Binder design against a Hymenobacter STAS/SEC14 domain-containing protein

Target sequence: MEELRCLLNSPGLRVSYDVPNSWLYAQWRGTHDAASIKMHADGIATCLAAQPCSKILSDHSELTSSWYGMAPWISGHYFDRLATLGVAYFAWVHTAGYHDRVTIERACFLLDCPVVAIFSDVASAYDWLQRCPGKNSRLGWAQQKASPIA

Starting minibinder sequence: SLKVREIPVSDPNVTFIVGEEHPERVMIIVKVPGGIIFKGARLEHLDKLRELVPEETYREIVRKHLEYLAEL

Here is the predicted structure of the unmutated complex.
């Protein structure tokens, strides 16, 4: 039984739709330069156009390279584009010692939407996203949602 | 390049940051289990911070932001 529906699969990025949770699961892998990051970000945007959802779990735990110096592009293009496509909540998973945290923090200062959270493991990101508003698997009246404050 | 200032708040799980060259922009950083939430906002949208912090923390943030703006 397929819980994840693959939307895009390349050596550097796999994007799946998590059917029960109605969100995108983006698995970044290997080494990327700035051009590769931007190209794969276009791929994610294409996936969102085909499968609209308000939540992304972006898993960077398998990355072997850095998004260093990209804070203006992350906030001014990447997240702004995701927000325009309907993303409200973005969970970012990285391993301990990953240097991109400073870049991400600086990018988030420039950002009104989505709400961005950084986690050290997928399970914590998963749990947080499940608590975020916008899980619409049934009629809205059946959902009692609280703001996803930890 | 982007210059910011941290303004102390009472809640130990919340960091409040304001822009020095862009004082109308703020960010909060909220500690959560296994992670950290970032929420930026412009002055006209500060109400968006309410969903991420307790009401008493939100009121403190608004007050201290106004105090910061008054010092400029």
């Amino acid at each position: 039984m397929e819980e994840l529906r693959c939307l895009l699969n390349s050596p550097g990025l796999r994007v799946s739709y998590d059917v029960p949770n109605s969100w995108l699961y983006a698995q970044w892998r290997g080494t990327h330069d700035a051009a590769s990051i931007k190209m794969h970000a276009d791929g994610i945007a294409t996936c969102l156009a085909a499968q609209p959802c308000s939540k992304i779990l972006s898993d960077h735990s398998e990355l072997t390279s850095s998004w260093y110096g990209m804070a203006p592009w992350i906030s001014g293009h990447y997240f702004d584009r995701l927000a325009t496509l309907g993303v409200a909540y973005f969970a970012w998973v990285h391993t301990a010692g990953y240097h991109d945290r400073v870049t991400i923090e600086r990018a988030c200062f420039l950002l009104d939407c989505p709400v961005v959270a950084i986690f050290s493991d997928v399970a914590s990101a998963y749990d947080w996203l499940q608590r975020c508003p916008g899980k619409n698997s049934r009629l809205g009246w059946a959902q009692q949602k609280a703001s996803p404050i930890a | 390049s982007l210059k910011v200032r941290e303004i102390p708040v009472s809640d130990p799980n919340v960091t409040f940051i304001v822009g020095e060259e862009h004082p109308e922009r703020v960010m909060i950083i909220v500690k959560v289990p296994g992670g950290i939430i970032f929420k930026g906002a412009r002055l006209e949208h500060l109400d968006k911070l309410r969903e991420l912090v307790p009401e008493e923390t939100y009121r403190e943030i608004v007050r201290k932001h106004l105090e910061y703006l008054a010092e400029l």

The site on the target comprises a helix (Arg101 to Phe109), a loop (Leu110 to Asp112), a strand (Val115 to Phe119), and nearby Ser120, Ser124 and Trp128. The binder's fourth strand pairs with that target strand, backbone to backbone. The binder has 72 residues, so every higher-numbered residue here belongs to the target. All structures and binding effects are computed, not measured, and may be mistaken.

1. Q: Is methionine 27 to arginine a gain or a loss for binding? A: A predicted loss. Met27, on the binder's third strand, packs against target Cys108 and Phe109. Arginine keeps Phe109 and hydrogen-bonds to its backbone but leaves Cys108, while neighbouring Arg25 loses its Phe109 packing and its salt bridge to Asp112. A charge probably suits this nonpolar patch poorly.

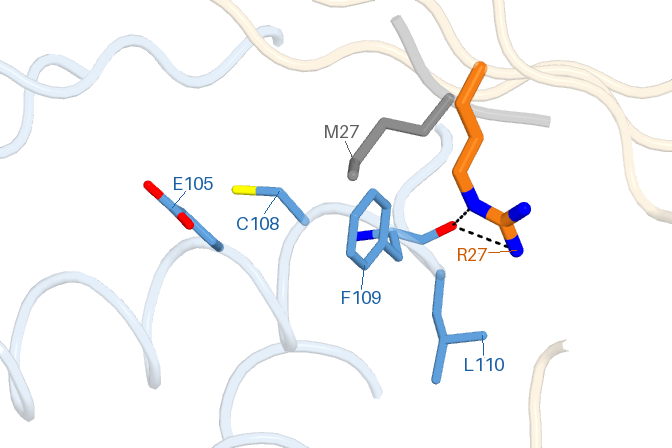
Methionine 27 to arginine near Cys108 and Phe109, with the old side chain gray, the new one orange and target residues blue. Throughout, dashed lines are the polar contacts of just the one model drawn; a bond that most other predictions lack is treated as absent in the text.

2. Q: Would isoleucine 17 to methionine hurt how the binder sticks? A: No, likely no real effect in the prediction. This second-strand position gives up its packing on Phe109, as does binder Leu2. Lys39 and Lys48 replace Arg25 as salt-bridge partners of Asp112, which may compensate.

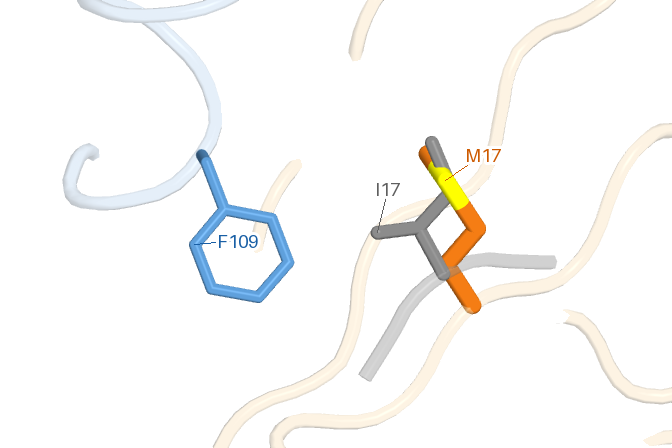
Isoleucine 17 to methionine, with target Phe109.

3. Q: After arginine 50 to tyrosine, does the binder attach better? A: No, it is expected to attach about as before. Neither side chain makes lasting target contact from this spot in the first helix.

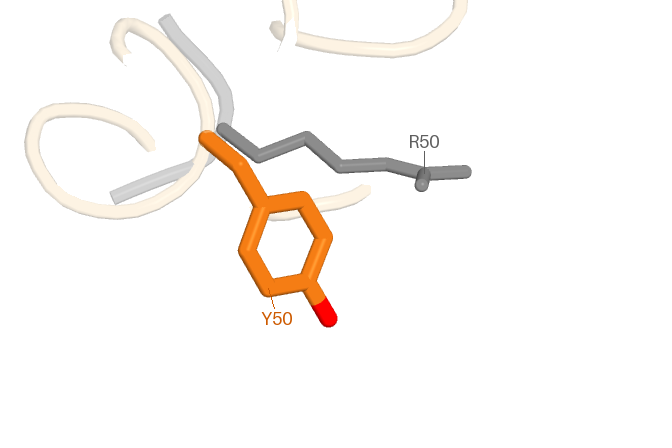
Arginine 50 to tyrosine, with no target residue near enough to draw.

4. Q: Is glycine 35 to aspartate a gain or a loss? A: A large predicted loss. Gly35 starts the pairing strand, just brushing Ile118 and Phe119. With aspartate, no reliable bound arrangement emerges. There may be no room for a side chain here, particularly a charged one beside nonpolar residues.

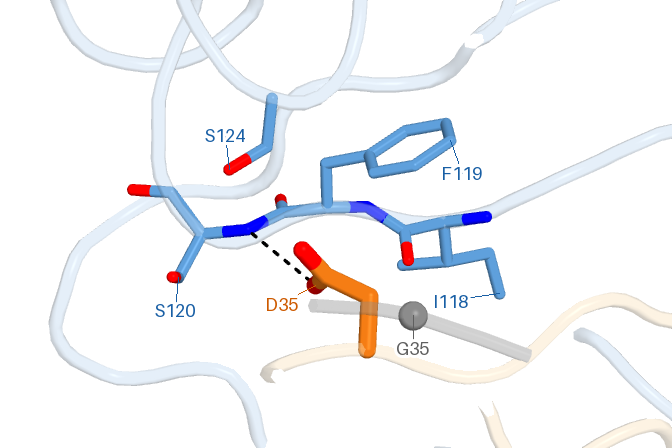
Glycine 35 to aspartate, with target Ile118, Phe119, Ser120 and Ser124.

5. Q: Would glycine 40 to serine hurt binding? A: No, it is predicted to help. Gly40, further along the pairing strand, only grazes the end of the target helix and its loop. Serine packs on Phe109 and hydrogen-bonds to the backbone of Cys108, Phe109 and Leu111; binder Ile29 also reaches Arg101. A small hydroxyl seems well suited to the backbone groups exposed where a helix ends. Ser40 is carried forward.

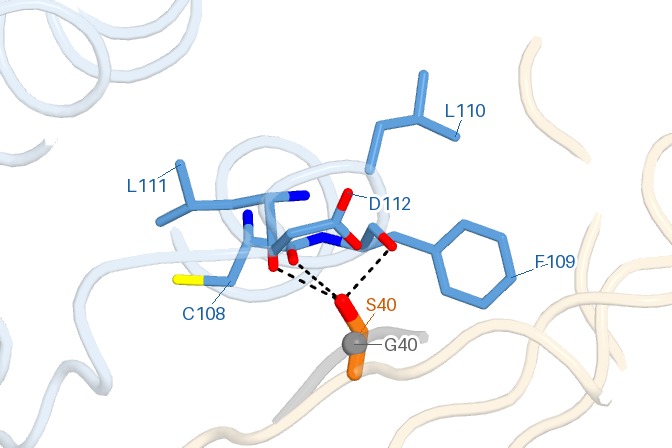
Glycine 40 to serine, with target Cys108 through Asp112.

6. Q: After glycine 34 to alanine, does the binder attach better? A: No, it is modelled to attach less well than the best design so far. Gly34, in the loop before the pairing strand, makes a backbone hydrogen bond with Ser120. Alanine loses it, and binder Val32 comes off Phe119. The turn may need a backbone shape that glycine adopts more easily.

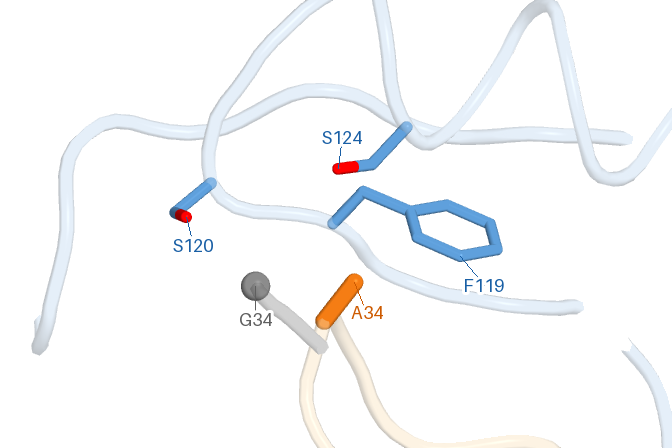
Glycine 34 to alanine, with target Phe119, Ser120 and Ser124.

7. Q: Is proline 33 to isoleucine a gain or a loss? A: Seemingly neither; the prediction is a wash. Both loop residues merely skim Phe119 and Ser124, and Ile29 leaves Arg101 at no apparent cost.

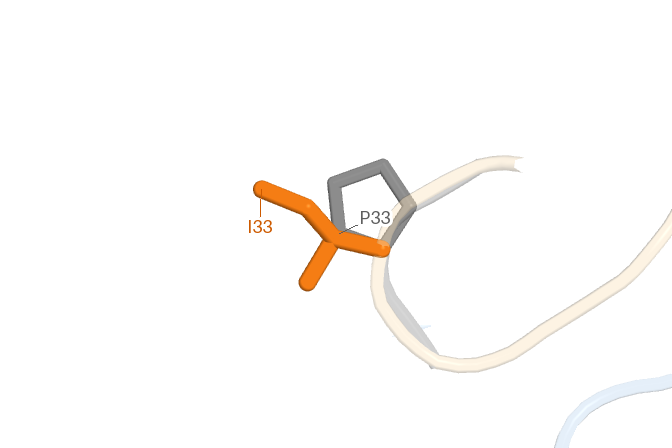
Proline 33 to isoleucine, with the old binder laid onto the new pose and no target residue near enough to draw.

8. Q: Would leucine 2 to lysine, phenylalanine 38 to tyrosine and serine 40 to arginine together hurt binding? A: Yes, they are predicted to hurt badly. The binder shifts, and Lys2, near its N-terminus, loses leucine's contact with Phe109. On the pairing strand, Tyr38 hydrogen-bonds to Glu105 but loses Ile104 and the backbone bond to Val116. Arg40 trades serine's contacts for Leu110, and Arg25 loses its hold on Phe109 and Leu110. This variant cannot apportion the blame.

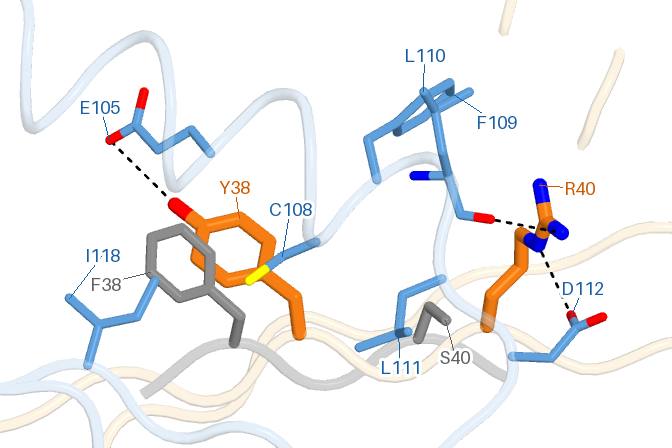
Phenylalanine 38 to tyrosine and serine 40 to arginine, with target Glu105, Cys108 through Asp112, and Ile118.

9. Q: After glycine 35 to threonine, phenylalanine 38 to leucine and serine 40 to isoleucine, does the binder attach better? A: No, it is predicted to attach far less well. All three lie on the pairing strand, and no dependable complex is found. Branched side chains at 35 and 40 could crowd the target, but neither is tested alone.

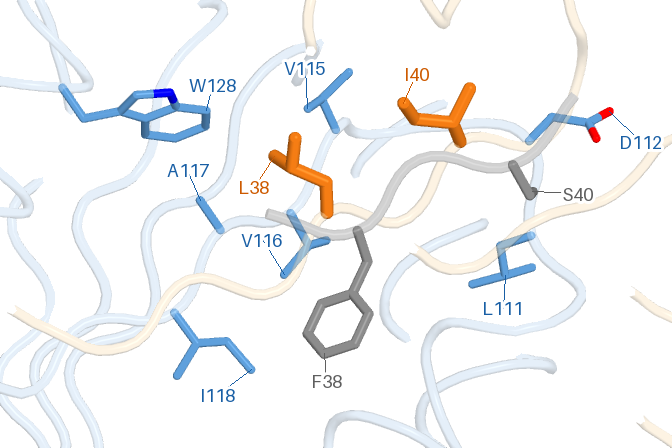
Phenylalanine 38 to leucine and serine 40 to isoleucine, with target Leu111, Asp112, Val115 through Ile118, and Trp128.

10. Q: Is serine 40 to arginine alone a gain or a loss? A: A large computed loss. Arginine hydrogen-bonds to the backbone of Leu110 and Leu111 and packs along the loop, but abandons Phe109. Binder Arg25, Met27 and Ile29 lose packing on Leu110, Cys108 and Glu105, respectively. Its bulk probably pushes the neighbouring strand away.

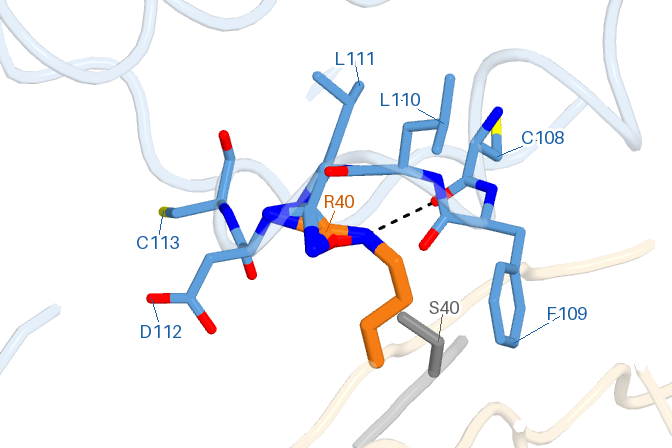
Serine 40 to arginine, with target Cys108 through Cys113.

11. Q: Would arginine 25 to tyrosine hurt binding? A: Yes, it is predicted to hurt. Tyrosine preserves this third-strand position's packing on Phe109 and Leu110, but not the hydrogen bond to Phe109's backbone or the Asp112 salt bridge. Binder Phe38 also leaves Cys108. Although Lys48 picks up Asp112, arginine's combination of packing and polar bonding seems hard to replace.

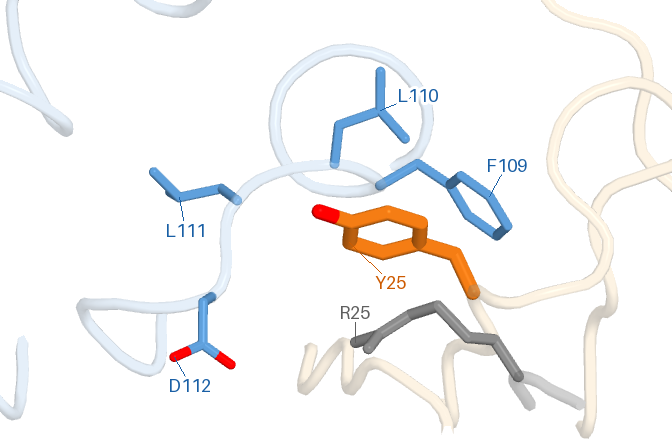
Arginine 25 to tyrosine, with target Phe109 through Asp112.

12. Q: After leucine 52 to phenylalanine, does the binder attach better? A: Yes, it is expected to. In the best design so far, Leu52 in the first helix has no persistent target contact. The larger ring reaches Val115, plausibly covering more nonpolar surface. Binder Glu51 gains a hydrogen bond to Tyr89, while Ile29 leaves Arg101. Phe52 is kept alongside Ser40.

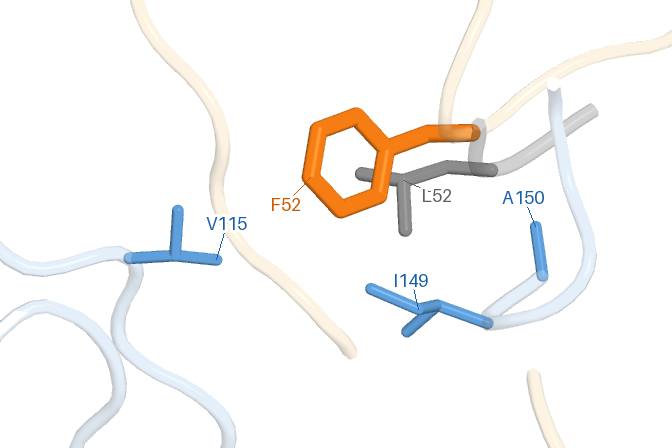
Leucine 52 to phenylalanine, with target Val115, Ile149 and Ala150.

13. Q: Is arginine 42 to lysine a gain or a loss? A: Neither, by the prediction. Both positive side chains only graze Asp112 from the fourth strand. Added contacts, from Val30 to Ala150 and from Ser40 to the Cys108 and Leu111 backbone, bring no evident benefit.

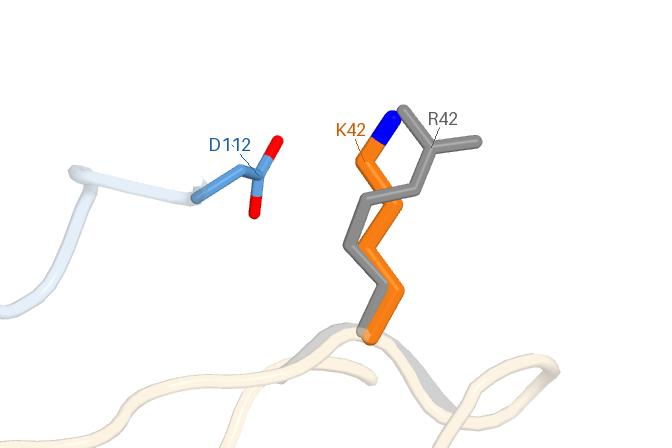
Arginine 42 to lysine, with target Asp112.

14. Q: Would phenylalanine 38 to methionine hurt binding? A: No, little change is predicted. Methionine keeps the backbone bond to Val116 and the packing on Glu105, Cys108 and Ile118, exchanging Ile104 for Val116. This groove between target helix and strand apparently does not require an aromatic ring.

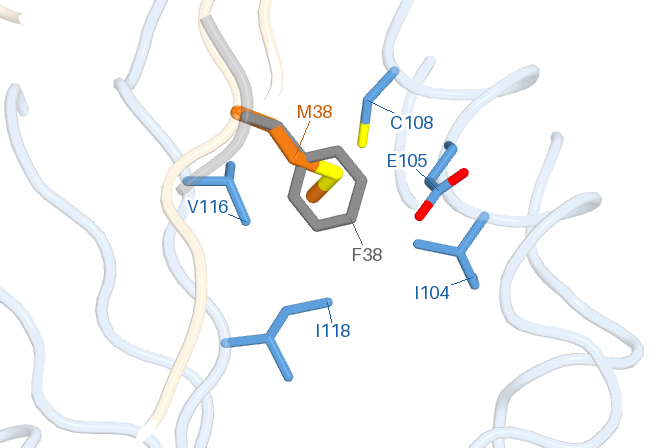
Phenylalanine 38 to methionine, with target Ile104, Glu105, Cys108, Val116 and Ile118.

15. Q: After glycine 19 to aspartate, serine 40 to glycine and leucine 66 to arginine, does the binder attach better? A: No, modelled binding is much weaker. The binder moves, and position 40, Arg25 and second-strand position 19 all lose touch with Phe109. Position 66, in the second helix, has no stable target contact either way. A charge beside the Phe109 ring may be unwelcome, but the effects cannot be separated here.

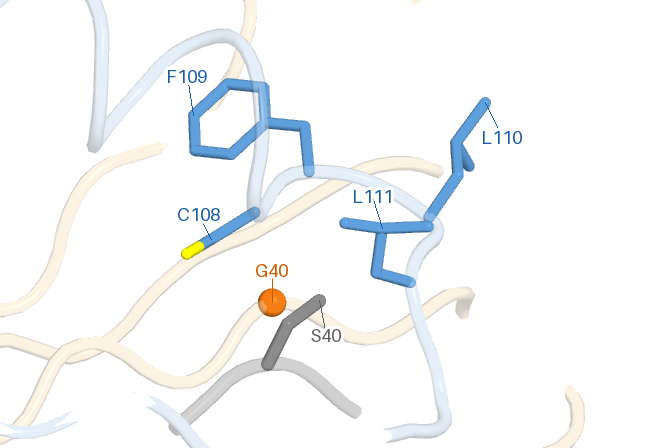
Serine 40 to glycine, with target Cys108 through Leu111.

16. Q: Are leucine 2 to valine, phenylalanine 38 to leucine and alanine 41 to valine together a gain or a loss? A: A predicted gain. Val2 gives up Arg106 but packs on Phe109 and Leu110, and binder His22 joins it on Phe109. Leu38 keeps Cys108 and the Val116 backbone bond while shedding phenylalanine's other packing. Position 41, on the fourth strand, stays clear of the target. Closer enclosure of Phe109 may help, though no single substitution can be credited. All three are carried forward.

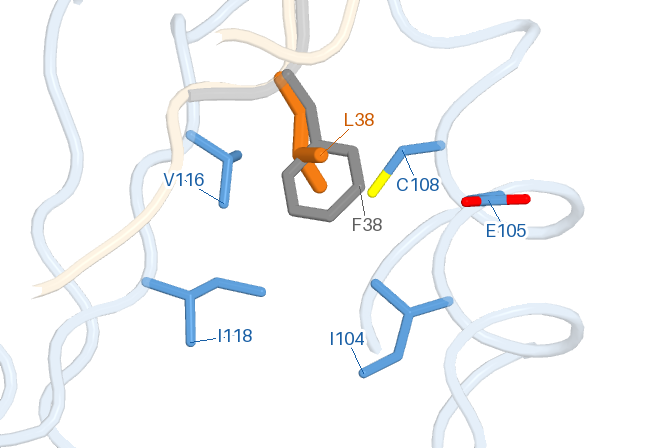
Phenylalanine 38 to leucine, with target Ile104, Glu105, Cys108, Val116 and Ile118.

17. Q: Would proline 33 to aspartate hurt binding? A: No, the prediction hardly moves. Like proline and isoleucine, aspartate only brushes Phe119 and Ser124, so side-chain chemistry seems to matter little here.

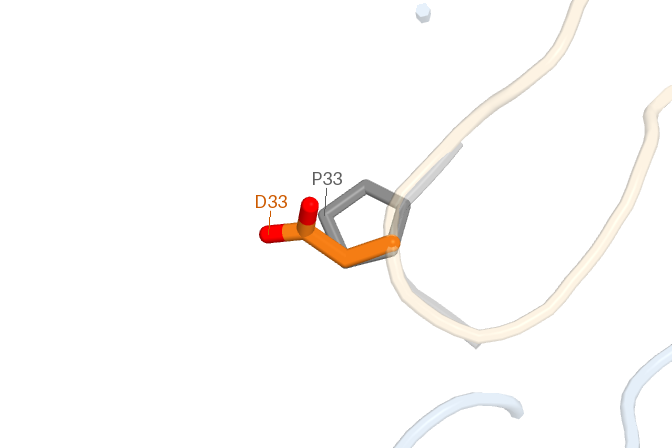
Proline 33 to aspartate, with no target residue near enough to draw.

18. Q: After leucine 38 to isoleucine, glutamate 51 to phenylalanine and phenylalanine 52 to valine, does the binder attach better? A: No, it is expected to attach less well. Ile38 keeps leucine's contacts and adds Ile118, while Phe51 only skims Trp141, Ala142 and Ile149. Val52 no longer reaches Val115, a plausible cause given variant 12, though not isolated here.

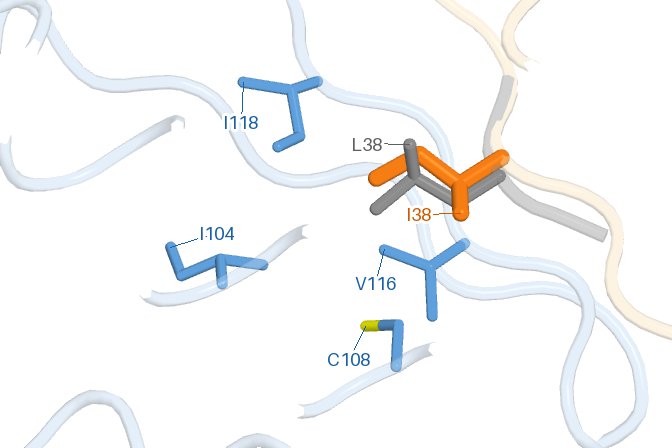
Leucine 38 to isoleucine, with target Ile104, Cys108, Val116 and Ile118.

19. Q: Are isoleucine 29 to lysine, proline 33 to glutamate and serine 40 to glycine together a gain or a loss? A: A computed wash. On the third strand, Lys29 turns packing on Glu105 into a salt bridge, while Glu33 stays peripheral. Gly40 loses serine's hold on Phe109. The salt bridge and a new hydrogen bond from Lys39 to Asp112's backbone may offset that.

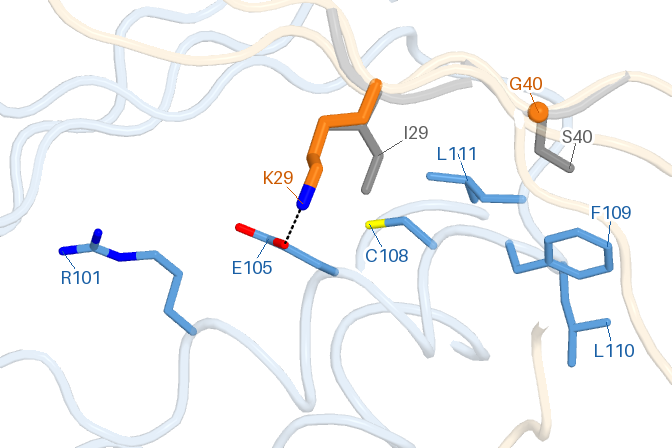
Serine 40 to glycine and isoleucine 29 to lysine, with target Arg101, Glu105 and Cys108 through Leu111.

The best design overall is variant 16, carrying Val2, Leu38, Ser40, Val41 and Phe52. It is predicted to bind far better than the start, with a confidently modelled interface.

Final sequence: SVKVREIPVSDPNVTFIVGEEHPERVMIIVKVPGGIILKSVRLEHLDKLREFVPEETYREIVRKHLEYLAEL

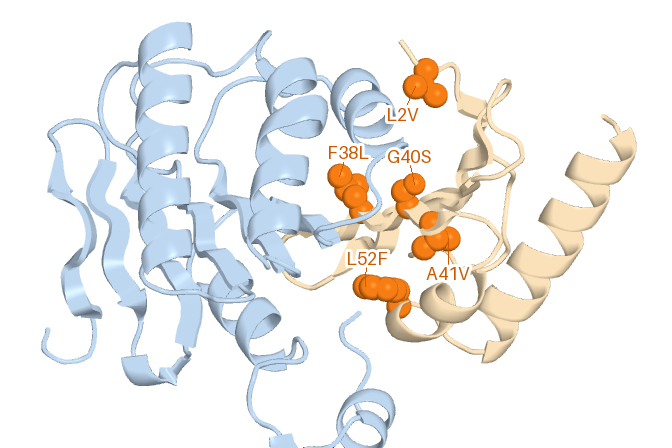
The final complex, with the target pale blue, the binder pale orange and side chains that differ from the start as orange spheres.

The predictions favor a binder that pairs with the target's strand, with backbone bonds from Gly34, Ile36 and position 38 to Ser120, Ile118 and Val116. Position 38 accepts nonpolar phenylalanine, methionine or leucine, and Ile37 rests on Trp128. They also favor surrounding target Phe109, using Val2, Val4, Ile17, His22 and Met27, with Arg25 and a small, polar Ser40 bonding to its backbone. Phenylalanine at 52 supplies the reach to Val115.

Positions 33 and 50 look tolerant, and 42 accepts either arginine or lysine. The predictions argue against replacing the glycines at 34 and 35, putting bulk at 40 or a positive charge at 27, and giving up the polar bonds of Arg25.